Side-chain changes in a minibinder against a HicB antitoxin

We started from an 86-residue helical minibinder that lay with its first and third helices against the target, a HicB family antitoxin from a type II toxin-antitoxin system of Bacillota.

Target: MDKYLFFAKFTVAEEGGYCISFPELEGCFSECDTIEEGMKNAKEVLELFLWGLEEDEEDIPNSMKPEDIELEKGEFLIPISVYMPIVREEMNNKTVNKNLTLPYWLNKEAMKHKINFSQILQEGLKEVLGITEKKRV

Starting binder: SLRERLLYRMQVLVRDLGRTPGMSEEELEEVYRRAEKEVREILAEFEEAGLDEDESDRREIERYARISRERLAEIREELEERRRRR

The predicted pose of the binder on its target:
Amino acid sequence: MDKYLFFAKFTVAEEGGYCISFPELEGCFSECDTIEEGMKNAKEVLELFLWGLEEDEEDIPNSMKPEDIELEKGEFLIPISVYMPIVREEMNNKTVNKNLTLPYWLNKEAMKHKINFSQILQEGLKEVLGITEKKRV
Amino acid sequence: SLRERLLYRMQVLVRDLGRTPGMSEEELEEVYRRAEKEVREILAEFEEAGLDEDESDRREIERYARISRERLAEIREELEERRRRR
């Protein structure tokens, strides 16, 4: 199975911000100060948990329908999608070489500024594919 | 990859700490003891591998550790409550 969608349940934390959990996935949780941070954190922990289940050859539960998830006052759901082929590749740290060509002037300027071509290409591809990148430099 | 394996071990730990309803006092104490040891071991491995030098990695592992300790504190409170009822 290559694509998943799970609903992250956001609960207001006493200290401010939110606690994040997944009803079907016990142990898959995070927290955040803002909703935007929470969406990023939720995706990261979900990707890790699904990867770990695959590595352990455990079944991944079906996601609950949002209407079946019980919510207390102030709680809400945010849908989080995962594309497992990219997660598997990132977790394995596998790389490949690609031969590329660039206009002479662009290559000259990029080299002058000491641009990391591999990093720029990876960031560009992830953006086009709609993939949330892990914070690794 | 070591980073991902260590972080996943933390997720599993928190999952196991949530599966305590119905356990005896003896079972809860054993879960508490083993989990406390496991948290220390994961953090030691993370530091030994140099993974805590990156701020993003350090924040991530600290988040899991804090949540694990919160779960442990809940178990400790349950154990103390049961002892008061004896």
């Amino acid at each position: 199975m290559d694509k998943y969608l799970f609903f992250a349940k956001f609960t207001v934390a006493e200290e401010g911000g939110y606690c994040i959990s997944f009803p079907e996935l016990e142990g898959c949780f995070s927290e955040c100060d803002t909703i935007e941070e929470g969406m990023k954190n939720a995706k990261e922990v979900l990707e890790l948990f699904l990867w770990g289940l695959e590595e352990d050859e455990e079944d991944i539960p079906n996601s609950m329908k949002p209407e079946d998830i019980e919510l207390e006052k102030g709680e809400f759901l945010i849908p989080i999608s995962v594309y497992m082929p990219i997660v598997r590749e990132e977790m394995n740290n596998k790389t490949v070489n690609k031969n590329l060509t660039l206009p002479y002037w662009l290559n000259k300027e990029a080299m002058k500024h000491k641009i990391n071509f591999s990093q720029i290409l990876q960031e560009g591809l992830k953006e086009v594919l709609g993939i949330t990148e892990k914070k690794r430099v | 990859s070591l980073r991902e394996r260590l972080l996943y071990r933390m997720q599993v730990l928190v999952r196991d700490l949530g599966r305590t309803p119905g356990m005896s006092e003896e079972e809860l104490e054993e879960v508490y003891r083993r989990a406390e040891k496991e948290v220390r071991e994961i953090l030691a491995e993370f530091e030994e591998a140099g993974l805590d030098e990156d701020e993003s990695d350090r924040r991530e592992i600290e988040r899991y550790a804090r949540i694990s300790r919160e779960r442990l504190a809940e178990i400790r409170e349950e154990l103390e409550e049961r002892r008061r009822r004896r």

Binder helix 1 ran along the target helix bearing V45, L48 and F49, while helix 3 reached target strand residues F29 and E31. Acidic target side chains bordered this hydrophobic patch. Every structure and outcome here was computed, so all statements about binding are predictions. Each design was made from the baseline, the best binder so far, and changed positions always belong to the binder.

We begin with G18S, at a helix 1 glycine that grazed target E26. Predicted binding held. The pose shifted, but serine also only brushed E26, and the change was dropped.

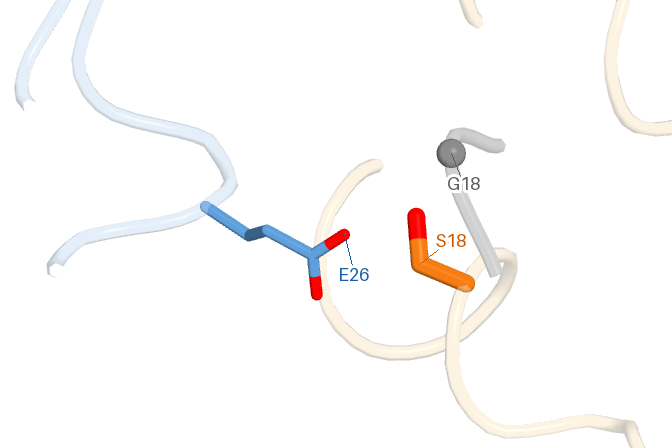
G18S beside target E26, with the old side chain gray, the new one orange and target residues blue. Throughout, dashed lines are the polar contacts of just the one model drawn; some don't hold up in repeat predictions, and the text doesn't count them.

In S1I/Q11R, the original serine lightly touched target M91 and N93, while Q11 lay against target L48 and F49 and hydrogen-bonded to the V45 backbone. Predicted binding after these changes was far weaker. No reliable pose emerged. A long, charged arginine may not fit the glutamine's site, though the two changes were not separated.

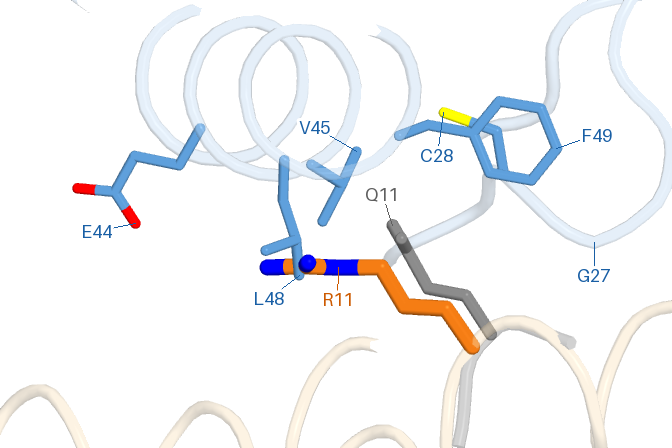
Q11R laid onto the baseline pose, near target V45, L48 and F49.

R5F replaced a helix 1 arginine that skimmed target W51. This binder underperformed the baseline in predicted binding. The model could not place it with confidence, and so marginal a contact does not explain the loss.

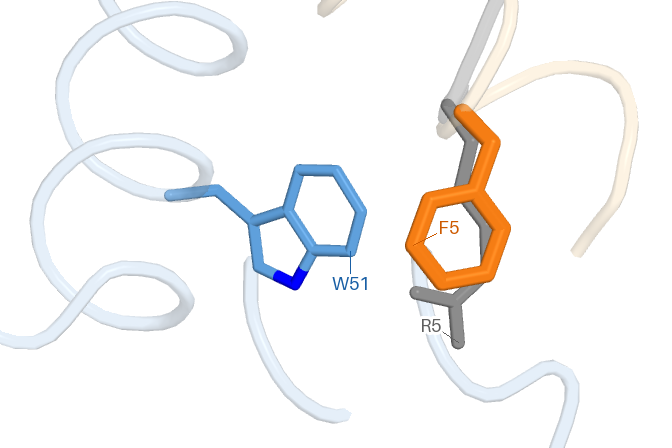
R5F laid onto the baseline pose, beside target W51.

E60I/I67V altered helix 3, where E60 sat near the like charge of target E44 and I67 rested on target F29. With these changes, the binder was expected to bind more strongly. I60 only grazed E44, V67 kept the F29 contact, and binder R63 now leaned on F29 too. Relief of charge repulsion is a plausible reason, although neither change was tried alone. This became the baseline.

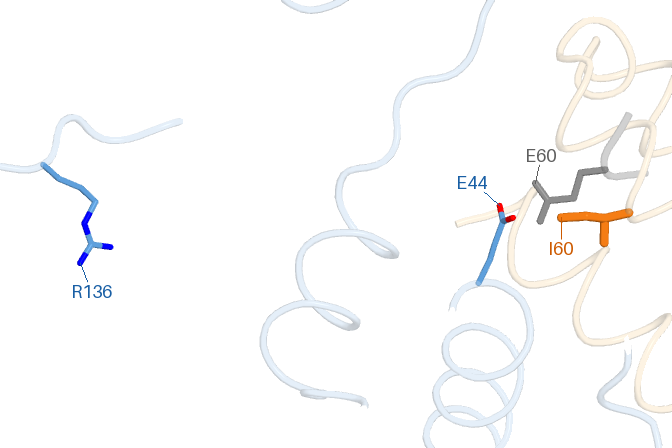
E60I with target E44 and R136.

E4D shortened a helix 1 glutamate that lay against target L48, W51 and M91. For predicted binding, this was inconsequential. Aspartate made only glancing contact with target L48, M91 and K134, suggesting that the glutamate's packing had contributed little. The baseline stayed.

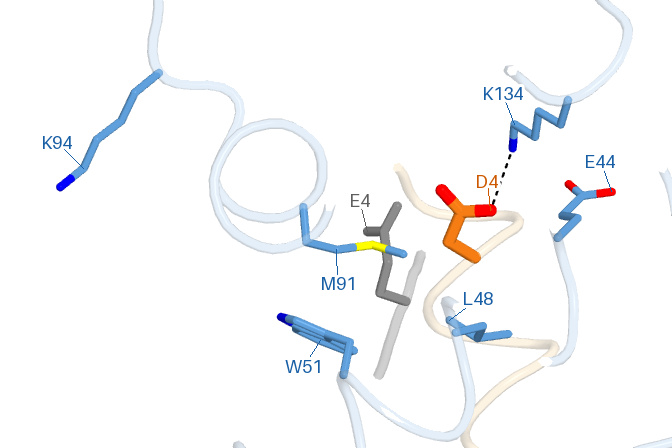
E4D among target E44, L48, W51, M91, K94 and K134.

E26K reversed a charge on binder helix 2, at a position with no lasting target contact. Computed binding held steady. Lysine made no lasting contact either, and we kept the glutamate.

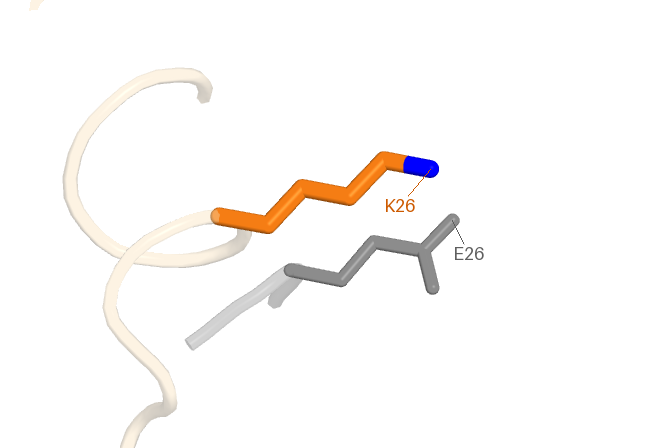
Binder change E26K, with no target residue near enough to draw.

L7V trimmed a helix 1 leucine that rested on target L48. Predicted binding afterward was weaker. Valine still reached L48, but binder Q11 lost its contact with that residue, and binder E4 left target M91. The shorter, branched side chain probably supported the neighboring packing less well.

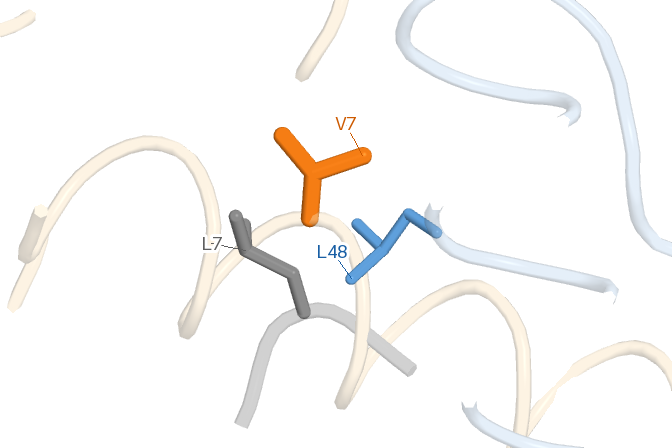
L7V against target L48.

E4N/Q11N put asparagine in place of both the glutamate by target L48, W51 and M91 and the glutamine bonded to the target V45 backbone. This binder fell far below the baseline in predicted binding. N4 retained L48 and M91, while N11 touched only F49. Asparagine, one carbon shorter than glutamine, may have been unable to reach the backbone, though N4 could share the blame.

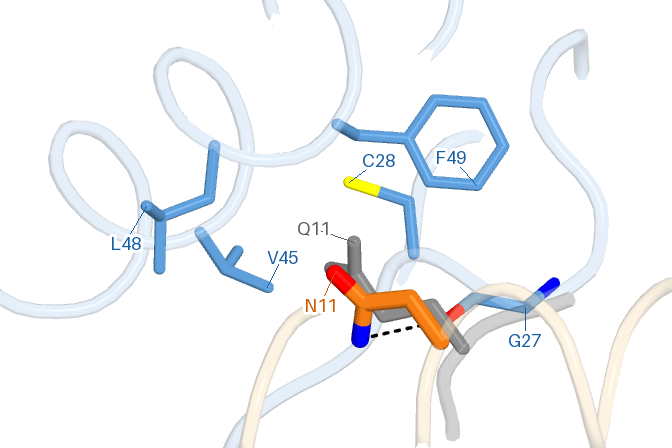
Q11N near target V45, L48 and F49.

R5F/S56T combined changes at the arginine skimming target W51 and a helix 3 serine skimming target E44. So changed, the binder was predicted to bind more strongly. F5 had no stable contact, but T56 settled against target E31. Binder Q11 gained a hydrogen bond to the target F49 backbone, R15 packed against F49, and E4 paired with target K94, while a few other packing contacts disappeared. Since R5F alone had hurt an earlier baseline, threonine seems the likelier contributor, but it was never tested alone. Both changes entered the baseline.

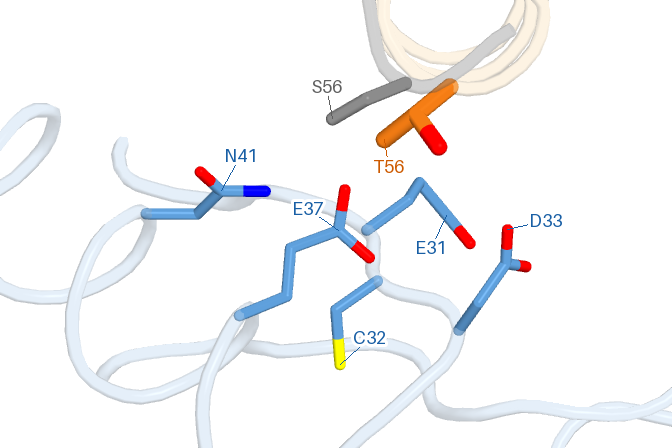
S56T near target E31, D33 and E37, with the old binder laid onto the new pose.

Q11V/R63I replaced two hydrogen-bonding residues. Q11 bonded to the target backbone at V45 and F49. R63, on helix 3, bonded to it at I20 and S30, lay on F29 and formed a salt bridge with E31. For predicted binding, the pair was very harmful. No dependable pose remained, perhaps because neither hydrocarbon side chain could supply those polar interactions.

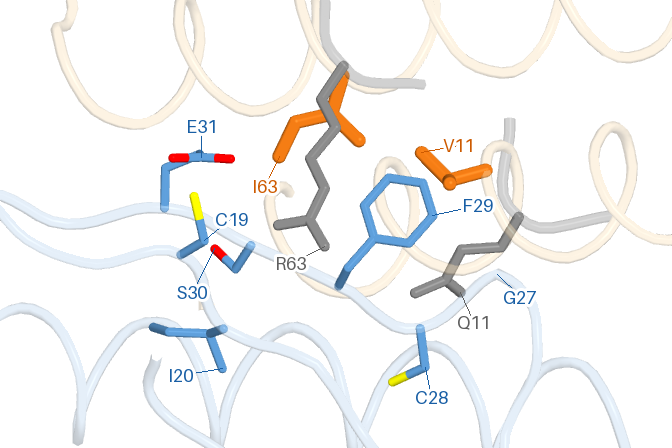
R63I and Q11V laid onto the baseline pose, near target I20, F29, S30 and E31.

T56D/R71P changed the threonine against target E31 and a helix 3 arginine paired with target E26. Predicted binding worsened sharply. The new aspartate sat near target D33 and E37, P71 had no steady partner, and binder R59 lost its hold on target E31 and the C32 backbone. Despite some new packing by binder I60 and R63, charge repulsion, a proline-distorted helix or both could account for this.

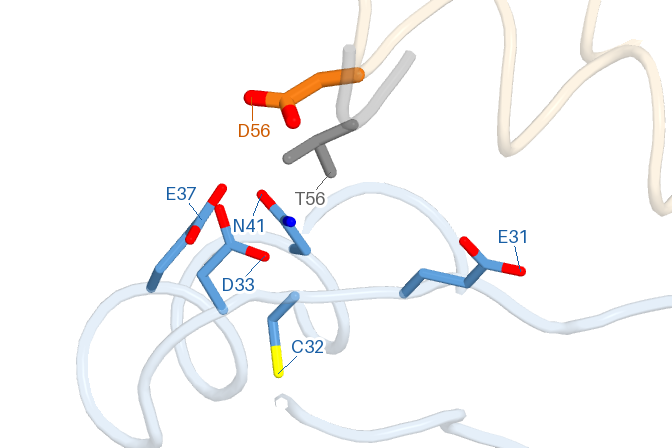
T56D near target E31, D33 and E37.

L2Y/R63L changed a helix 1 leucine with no regular target contact and the arginine bonded to the target strands. Binding afterward was computed to be much weaker. Y2 found no partner. L63 lay against target F29, S30 and E31 without the hydrogen bonds or salt bridge, and binder R59 lost its backbone bond too. Filling that space was apparently not enough.

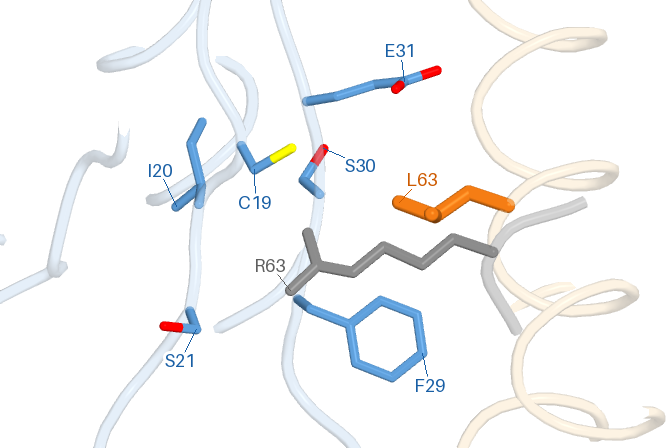
R63L near target I20, F29, S30 and E31.

K37A removed a helix 2 lysine that had no persistent target contact. This binder matched the baseline in predicted binding. Alanine likewise stayed clear of the target and was not kept.

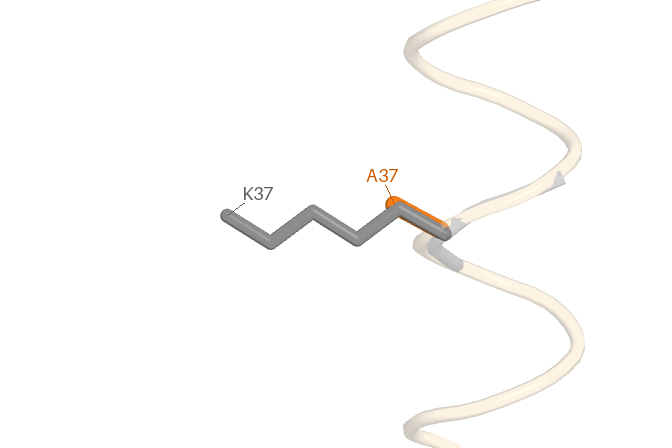
K37A, with no target residue close enough to draw.

F5P/R19I altered helix 1 at a phenylalanine without a steady partner and an arginine paired with target E58. With this pair, the binder was expected to bind less strongly. Neither new residue held a contact, binder R15 also lost its salt bridge to E58, and binder Y64 stopped packing against target G27. Lost charge pairing or proline's strain on the helix may have been responsible.

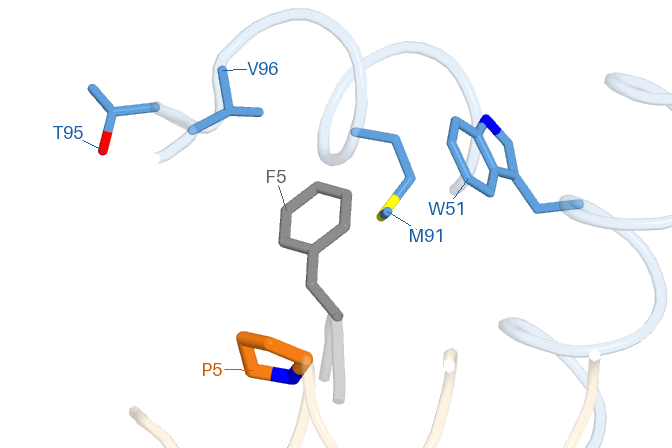
F5P near target W51, M91, T95 and V96.

E4L replaced the glutamate that by now paired with target K94 but also sat near target E44. For predicted binding, this was beneficial. Leucine rested against E44, and the gain came despite losing the K94 pairing and the salt bridge from binder R71 to target E26. Trading repulsion for packing is the likely explanation, consistent with aspartate, still acidic, having brought no gain. This became the baseline.

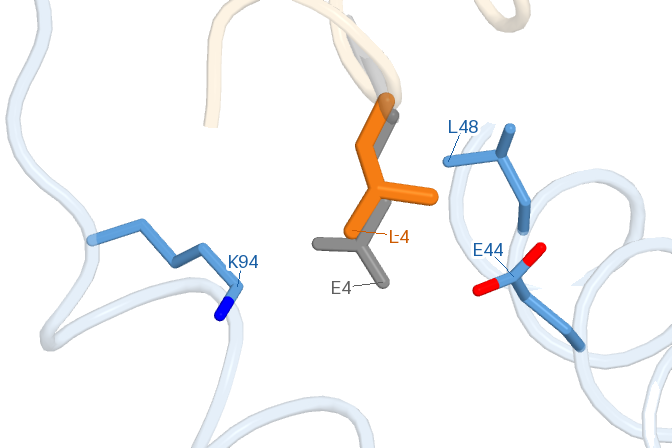
E4L with target E44, L48 and K94.

D52P/R82L changed a loop aspartate and a helix 3 arginine, neither in steady contact with the target. Predicted binding held. The replacements also stayed out of the interface, and the baseline stood.

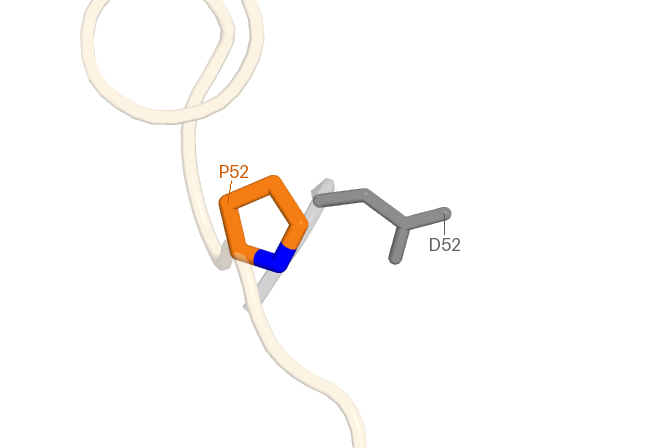
D52P, with no target residue within drawing range.

Q11W/R15V replaced the backbone-bonding glutamine and a helix 1 arginine that lay along target F49 and L53 and paired with target D56. Predicted binding afterward was far weaker. There was no trustworthy pose to inspect. Tryptophan was possibly too bulky, and valine offered neither arginine's reach nor its charge.

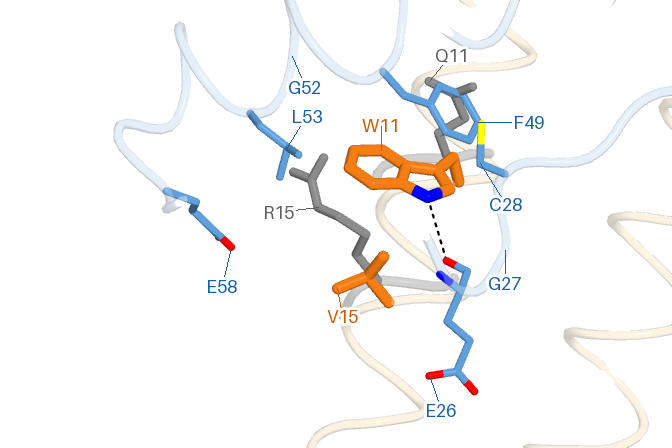
Q11W and R15V laid onto the baseline pose, near target F49, L53 and E58.

Y64M replaced a helix 3 tyrosine that packed against target G27 and F29 and hydrogen-bonded to their backbone. This binder badly underperformed the baseline in predicted binding. Methionine kept only the packing against F29. This single change suggests that the ring and its hydroxyl provided an anchor that a flexible, greasy chain could not.

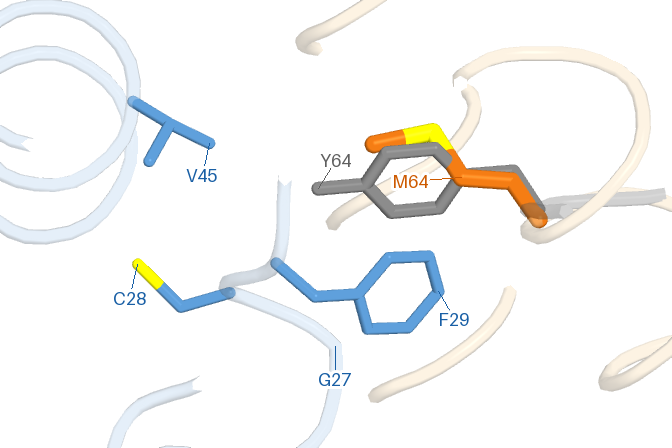
Y64M near target G27, C28, F29 and V45.

R3A/R63M removed a helix 1 arginine paired with target E44, along with the arginine bonded to the target strands. So changed, the binder was predicted to bind much less strongly. A3 had no steady contact, and M63 touched target F29, S30 and E31 without polar bonds. Binder L4, T56 and R59 also lost contacts. Every design replacing R63 had fared very poorly, which points to that arginine, although each carried a second change.

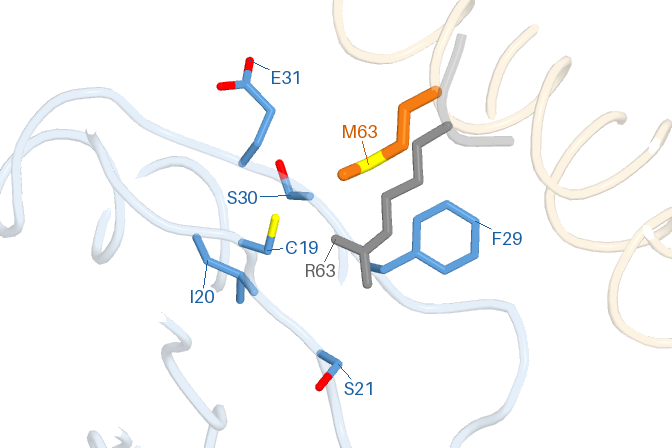
R63M near target I20, F29, S30 and E31.

The best design overall was therefore E4L/R5F/S56T/E60I/I67V. It had a confidently modeled interface and far better predicted binding than the start.

Final binder: SLRLFLLYRMQVLVRDLGRTPGMSEEELEEVYRRAEKEVREILAEFEEAGLDEDETDRRIIERYARVSRERLAEIREELEERRRRR

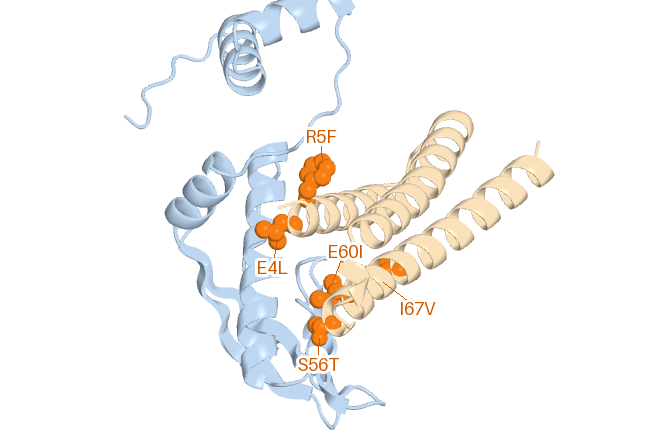
The final complex, with the target pale blue, the binder pale orange and side chains differing from the start as orange spheres.

So what does this target want? The predictions favor side chains that pack against its hydrophobic patch while hydrogen-bonding to its backbone: binder Q11 at target V45 and F49, R63 at I20 and S30, and Y64 at G27 and F29. Of these, only Y64 was tested alone. Around them, the models favor leucine over valine at binder position 7, and uncharged residues near target acids, as with L4, T56 and I60. The best design also kept binder R3, R15, R19 and R59 paired with target E44, D56, E58 and D33, respectively, with binder Y8 against target L48 and W51, and V67 against F29.

The predictions argue against placing acids beside the target's acidic residues, shortening the backbone-bonding side chains or making them purely hydrophobic, and probably against proline within the contacting helices. Changes confined to positions away from the interface made little predicted difference.